# Mutating a nanobody against acylphosphatase

Target, acylphosphatase: MTIKTIQIVVTGQVQGVGFRFSTYQKATKIKLTGYVKNLSTGQVEIVTQGSEEQIKELLQWLDDGGPRSAHIERYHVTDYTKDTVFSRFAVTY

Starting nanobody (VHH): EVQLVESGGGVVQPGGSLRLSCAASGFTVSDAGLYWYRQAAGIERELIASIDSDGSTYYVDSVKGRFTISRDNSENTMYLQMNSLRAEDTGLYYCAALVRLSPALVQKYWGQGTLVTVSS

Here is the predicted structure of the unmutated complex.
Amino acid sequence: MTIKTIQIVVTGQVQGVGFRFSTYQKATKIKLTGYVKNLSTGQVEIVTQGSEEQIKELLQWLDDGGPRSAHIERYHVTDYTKDTVFSRFAVTY
Amino acid sequence: EVQLVESGGGVVQPGGSLRLSCAASGFTVSDAGLYWYRQAAGIERELIASIDSDGSTYYVDSVKGRFTISRDNSENTMYLQMNSLRAEDTGLYYCAALVRLSPALVQKYWGQGTLVTVSS
């Protein structure tokens, strides 16, 4: 299995609505590692590491709108090119 | 081009029923998160119902048991069945979808709205 790392930037009503905690819960259940963080732009950054199948599961959850309390307007995925290994999924600040 | 077109709004008495339709083009409804929002005068647009790609549904408490969201993949259309309508249900009803445009980009799209008036 190939391990991949991606960055996801989420735009919408996504700060102050429990989005980071919900993402942490979902990613942990899937067994993904990485982090979720509020950006100063009002967006949320998710960096996640795992198998292609695990990443697809997280992306499908976002495609379905994530948690009901958040309102996603768009998200953009890029490859994460740093060689960081994440041992857990964390909410960061 | 992604497009959502609502229809089925109108004037109805309290206790009545309406079925809203949201015809989609430019994407497949089974691949997207689908939503109904409602906007009453002077109030921000609020999510009232959604349906996930796996068929799981969500409703806000004020409509639960009265409204049913569904989709028909063969017609590429989403529906909102509204029963036991109340004056408080009056407003503009919008459909929305989170649509995958590319491997890297997902974007929400909105319809233009259809007016529902529940007259007492």

The site combines a target strand, His71 to Val77, with a helical patch including Gln60, Asp63 and Asp64, and a loop carrying Gly65 and Arg68. The nanobody's CDR3 pairs with the strand, backbone to backbone, while CDR1 and CDR2 face the helix and loop.

All structures and outcomes here are computed rather than measured, with each mutation's effect inferred from how a structure prediction model rates the interface. Every step starts from the best design so far, the incumbent. Numbering runs sequentially along each chain, and residues belong to the nanobody unless labelled as the target's.

## Step 1: p.Ser50Gly + p.Leu98Gly

This double mutation is predicted to be strongly deleterious. Leu98 in CDR3 rests against target Asp63 and Ile72, while Ser50 in CDR2 only grazes target Arg68. With both side chains gone, the model cannot place the nanobody reliably. Lost leucine packing is a plausible cause, but the effects are not separated.

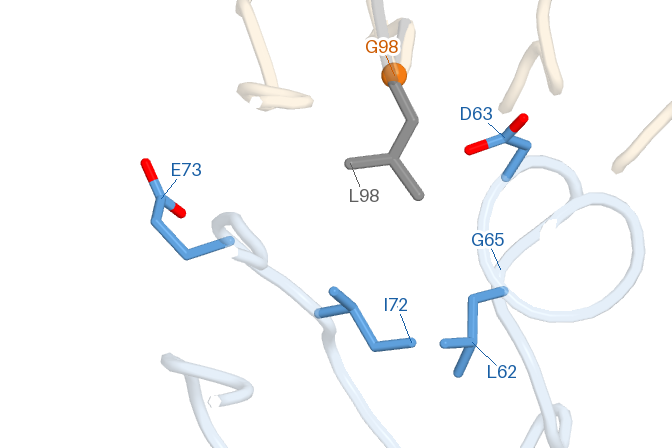
Close-up of p.Leu98Gly near target Asp63 and Ile72, with the old side chain gray, the new residue orange and target residues blue. The close-ups each come from a single predicted structure, whose polar contacts are dashed; the text goes by what most predictions agree on, which may be fewer bonds.

## Step 2: p.Leu105Ile

The model treats p.Leu105Ile as neutral, so the incumbent stays. Either isomer lies against target His76, suggesting that this CDR3 contact is insensitive to where the side chain branches.

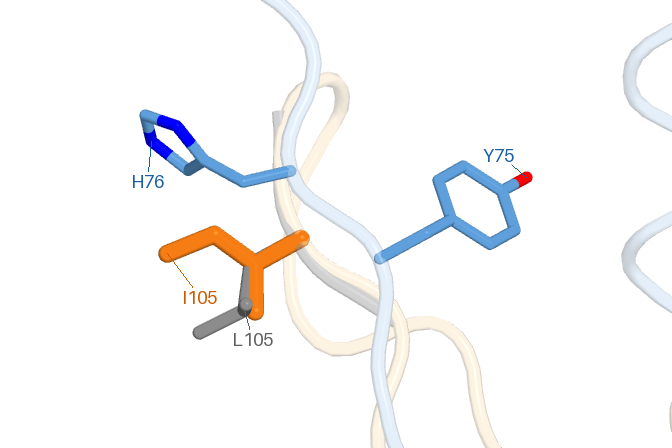
p.Leu105Ile beside target Tyr75 and His76.

## Step 3: p.Gln107His

With p.Gln107His, the nanobody is less likely to bind, by the model. Histidine keeps glutamine's packing against target Arg74 but drops its hydrogen bond to the target Glu73 backbone. Framework Tyr37 also loses its bond to target His71, so the cost may arise away from the mutation itself.

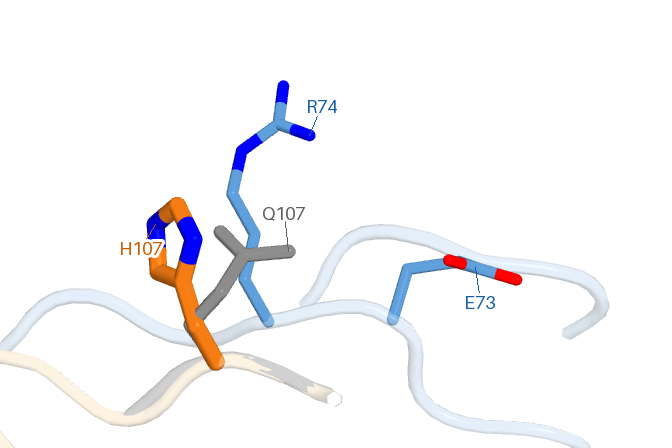
p.Gln107His beside target Glu73 and Arg74.

## Step 4: p.Ser53Thr + p.Val106Leu

Together, these mutations make predicted binding much less likely. In the incumbent, Ser53 in CDR2 hydrogen-bonds to target Gln60 and Asp64, and Val106 in CDR3 meets target Tyr75 through both backbone and side chain. Each replacement adds just one carbon, yet no dependable complex emerges to show which is responsible.

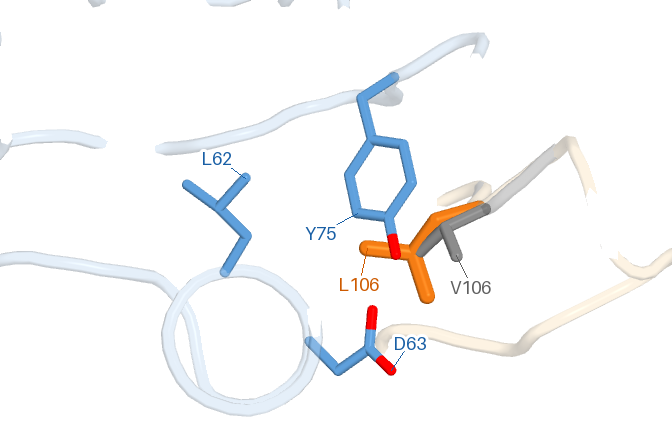
p.Val106Leu near target Asp63 and Tyr75.

## Step 5: p.Lys108Tyr

The prediction for p.Lys108Tyr is strongly deleterious. Lys108 pairs its backbone with target Glu73 and lies against that residue, whereas tyrosine leaves the docking uncertain. A flexible, positive side chain may suit this acidic neighbor better than a rigid ring.

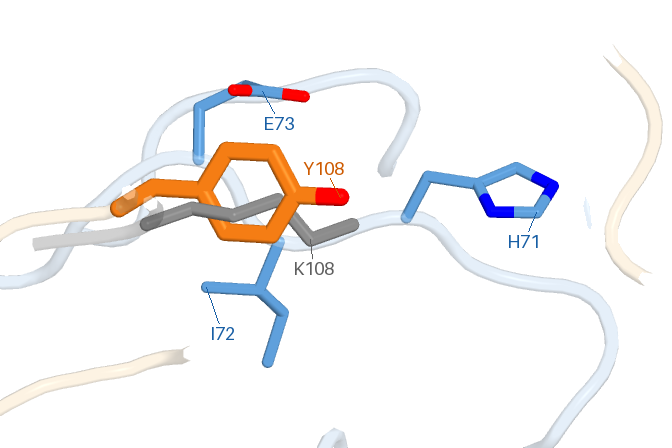
p.Lys108Tyr overlaid on the earlier design's pose, near target His71, Ile72 and Glu73.

## Step 6: p.Tyr35Glu + p.Leu98Gly

By the model, this pair is far less likely to bind. It removes the CDR1 tyrosine that hydrogen-bonds to the backbone of target Asp64 and Gly65, along with the Leu98 packing, and no convincing arrangement remains. Extra negative charge near an acidic patch could compound the loss of leucine.

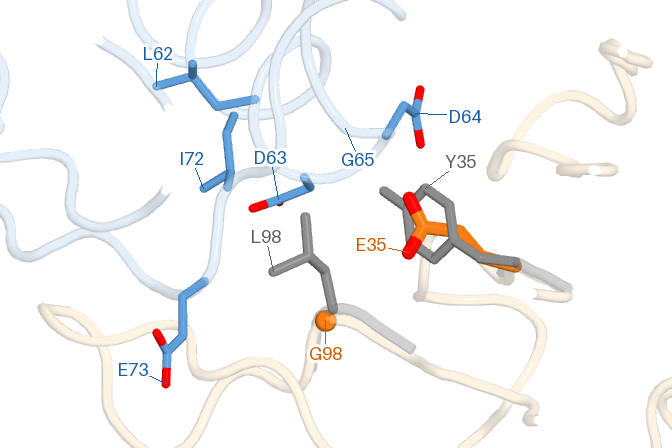
p.Tyr35Glu + p.Leu98Gly near target Asp63, Asp64, Gly65 and Ile72.

## Step 7: p.Ser53Arg + p.Leu98Ile

These mutations are predicted to be highly deleterious in combination. Arginine could complement target Asp64, but it replaces a compact hydrogen-bonding serine, while isoleucine reshapes the side chain facing target Asp63 and Ile72. Without a trustworthy pose, neither can be singled out.

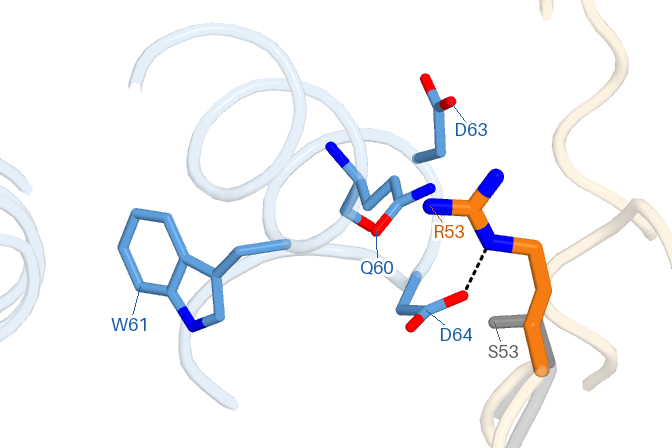
p.Ser53Arg near target Gln60 and Asp64.

## Step 8: p.Ser50Pro + p.Val106Ile

Modelled binding becomes much less likely with this pair. Pro50 contacts target Arg68 more fully than serine does, and Ile106 reaches target Asp63 while retaining the interactions with target Tyr75. These added contacts do not explain the drop, although proline might strain the nanobody's backbone.

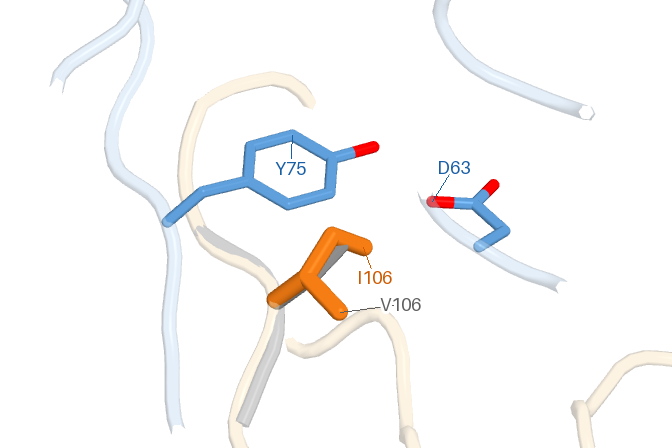
p.Val106Ile beside target Asp63 and Tyr75.

## Step 9: p.Val106His

p.Val106His is predicted to be neutral and is not kept. Histidine preserves valine's backbone pairing and packing, and adds hydrogen bonds to target Asp63 and Tyr75. Meanwhile Arg100 loses its bond to target Tyr75, so gains and losses may cancel.

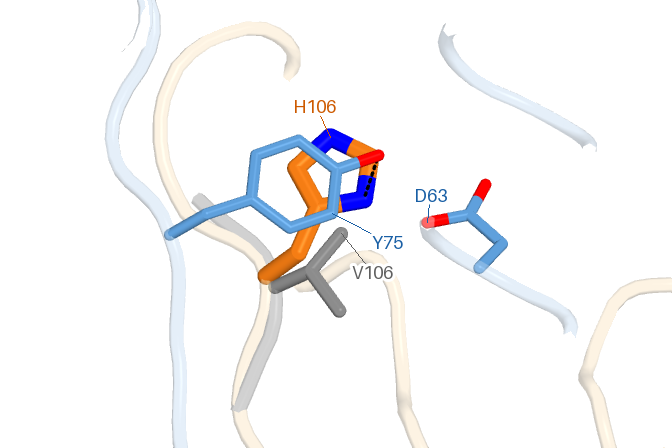
p.Val106His beside target Asp63 and Tyr75.

## Step 10: p.Leu98His

On its own, p.Leu98His is strongly deleterious in the model. Leucine's packing against target Asp63 and Ile72 gives way to an unresolved binding mode. This isolates position 98 and suggests that a polar ring is a poor substitute for its aliphatic side chain.

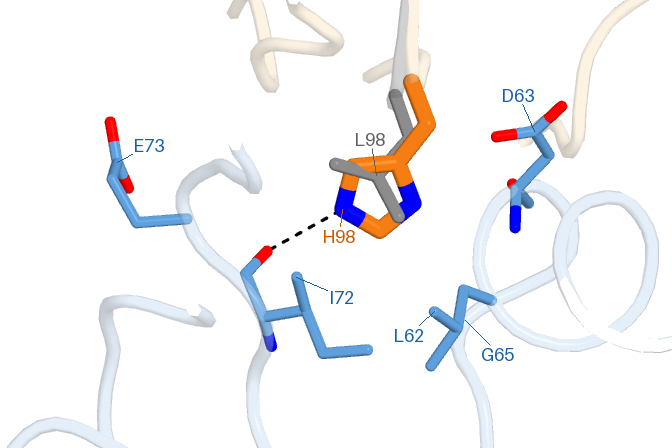
p.Leu98His near target Asp63 and Ile72.

## Step 11: p.Gly33Ala

p.Gly33Ala is predicted to be beneficial and enters the incumbent. Glycine in CDR1 only brushes target Asp63 and Asp64, whereas alanine settles against the latter. Tyr35 loses its hydrogen bonds to the backbone of target Asp64 and Gly65, so the new packing, or a less flexible loop, apparently outweighs them.

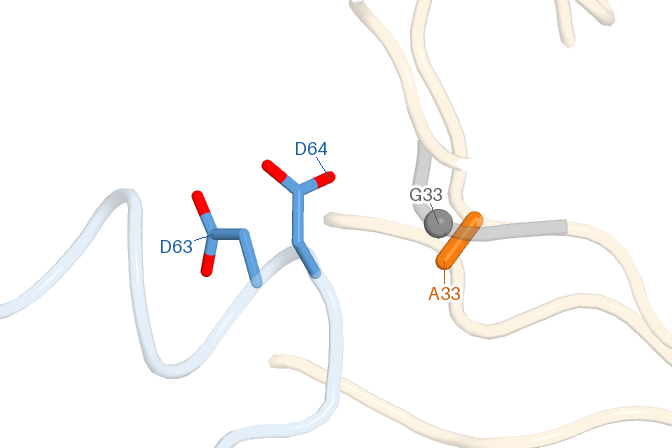
p.Gly33Ala beside target Asp63 and Asp64.

## Step 12: p.Ser53Met + p.Lys108Val

Against the new incumbent, this variant is far less likely to bind, by the model. Methionine lacks the hydroxyl that serine offers target Gln60 and Asp64, and valine removes the positive charge beside target Glu73. Either could explain why the predicted complex becomes unreliable.

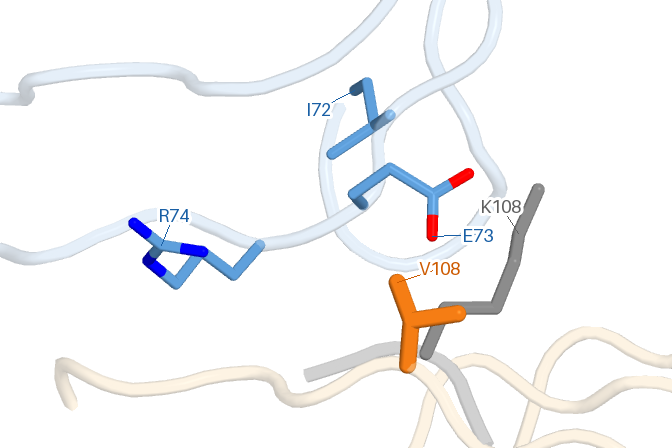
p.Lys108Val overlaid on the earlier design's pose, near target Ile72, Glu73 and Arg74.

## Step 13: p.Ser53Thr + p.Gln107Glu

The model finds this pair beneficial, and both mutations carry forward. Thr53 retains serine's hydrogen bonds to target Gln60 and Asp64 while adding packing against the latter. Glu107 gives up the bond to the target Glu73 backbone but stays against target Arg74, where its charge may help, although no salt bridge appears.

Neither mutation can take sole credit. Threonine's acceptability here does shift suspicion in step 4 toward Leu106, albeit on a different background.

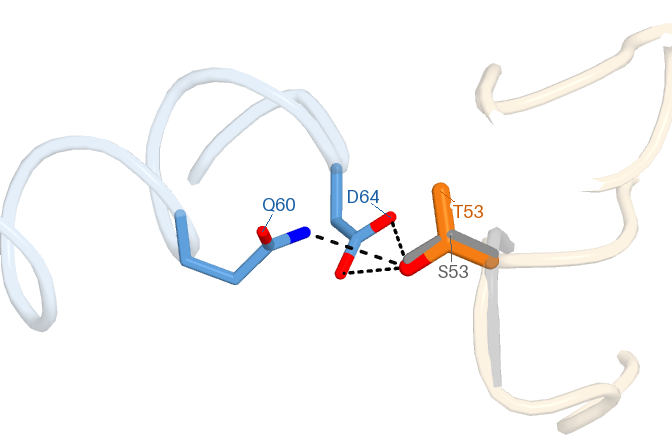
p.Ser53Thr beside target Gln60 and Asp64.

## Step 14: p.Val106Ala

Predicted binding is essentially unchanged by p.Val106Ala, so valine stays. Alanine still pairs with and touches target Tyr75, suggesting that little bulk is needed here. The incumbent's hydrogen bond from Trp110 to target Glu73 disappears without evident cost.

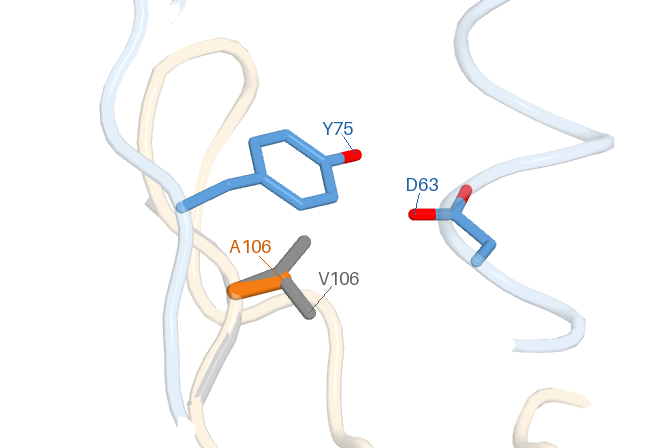
p.Val106Ala beside target Asp63 and Tyr75.

## Step 15: p.Leu98Thr + p.Glu107Lys

A large deleterious effect is predicted for this combination. Threonine offers less nonpolar surface to target Asp63 and Ile72, and lysine puts a like charge beside target Arg74. Both are plausible liabilities, but the model gives no credible pose to distinguish them.

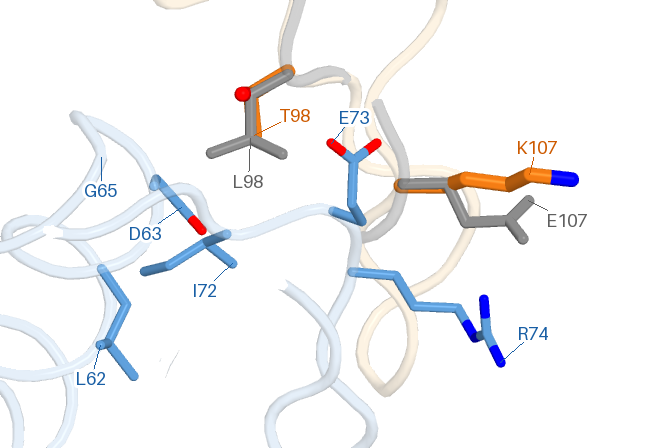
p.Leu98Thr + p.Glu107Lys near target Asp63, Ile72 and Arg74.

## Step 16: p.Ala33Ile

p.Ala33Ile makes binding much less likely, by the model. Alanine fits against target Asp64, but with isoleucine the nanobody's placement becomes doubtful. The space probably accommodates a methyl group and little more.

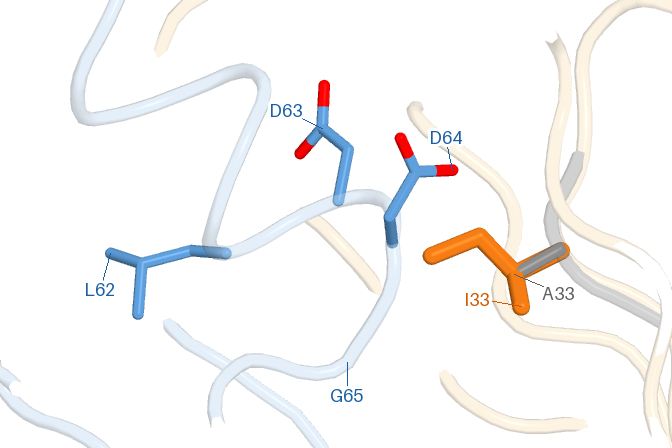
p.Ala33Ile overlaid on the earlier design's pose, near target Asp63, Asp64 and Gly65.

## Step 17: p.Asp52Ile

With p.Asp52Ile, the design is more likely to bind, by the model, and becomes the incumbent. Asp52 in CDR2 forms a salt bridge with target Arg68 but also sits close to the negative target Asp64. Isoleucine keeps the packing there without the charge. Relief of that repulsion seems to outweigh losing both the salt bridge and Trp110's bond to target Glu73.

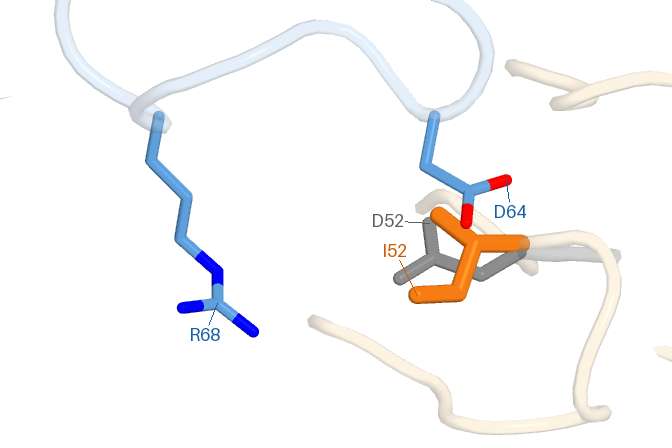
p.Asp52Ile beside target Asp64 and Arg68.

## Step 18: p.Val106Ile

Tested alone, p.Val106Ile is predicted to be deleterious. It preserves the interactions with target Tyr75 and reaches target Asp63, while Ala104 gains contact with target Val77. However, Leu98 loses its contact with target Asp63, suggesting that isoleucine competes with a more valuable neighbor.

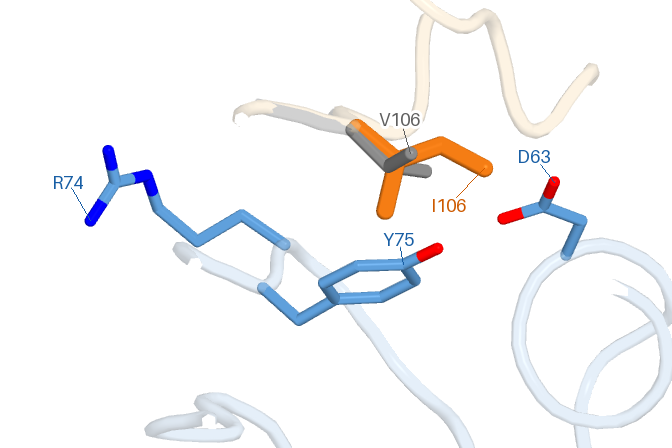
p.Val106Ile near target Asp63, Arg74 and Tyr75.

## Step 19: p.Tyr58Glu

The prediction for p.Tyr58Glu is neutral, leaving the incumbent in place. Like tyrosine, glutamate at this CDR2 position lies against target Arg68. It adds a salt bridge, and the Tyr59 backbone gains a hydrogen bond to the same arginine. The contacts do not explain why no benefit follows.

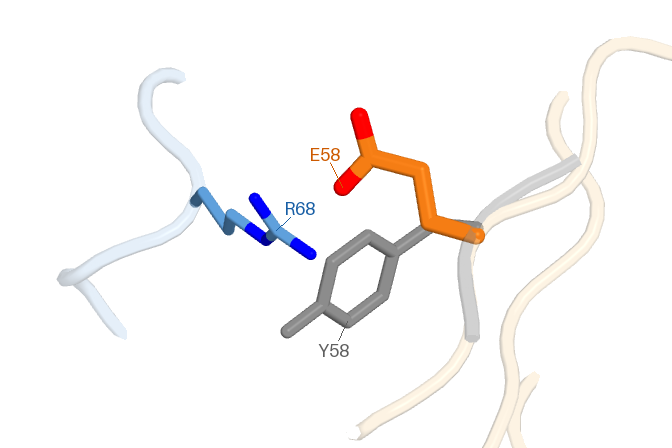
p.Tyr58Glu beside target Arg68.

## The resulting design and what the target wants

The best design overall carries p.Gly33Ala + p.Asp52Ile + p.Ser53Thr + p.Gln107Glu. By the model, it is far more likely to bind than the start, and its interface is predicted with confidence.

Final sequence: EVQLVESGGGVVQPGGSLRLSCAASGFTVSDAALYWYRQAAGIERELIASIITDGSTYYVDSVKGRFTISRDNSENTMYLQMNSLRAEDTGLYYCAALVRLSPALVEKYWGQGTLVTVSS

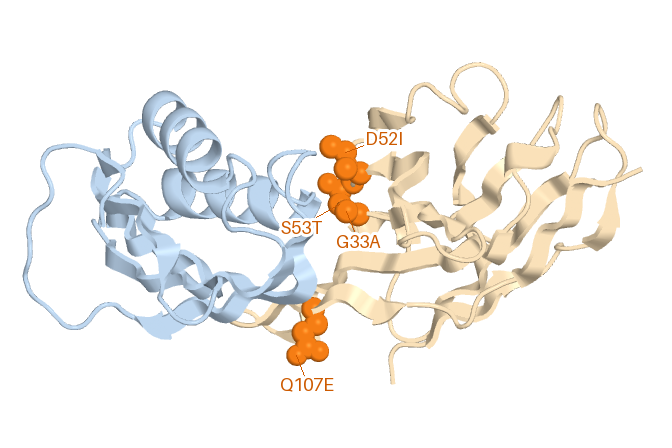
The whole final complex, with the target pale blue, the nanobody pale orange and side chains that differ from the start as orange spheres.

The predictions favor a CDR3 whose backbone at Ala104, Val106 and Lys108 pairs with target Val77, Tyr75 and Glu73. Around that pairing, Arg100 forms a salt bridge with target Asp63 and Tyr37 hydrogen-bonds to target His71, though neither is tested by mutation. Leucine at 98 and lysine at 108 look worth preserving, since every variant replacing either fares much worse. Position 105 accepts leucine or isoleucine, and 106 accepts valine, alanine or histidine.

Around target Asp64, the model prefers close, uncharged packing: a small alanine at 33 and a nonpolar isoleucine at 52. A hydroxyl-bearing threonine at 53 is favored jointly with glutamate at 107, which faces target Arg74.

The predictions argue against bulk at 33, negative charge at 52, histidine at 107 and aliphatic side chains larger than valine at 106. They also give little reason to add hydrogen bonds or salt bridges for their own sake, especially where a new contact displaces an existing one.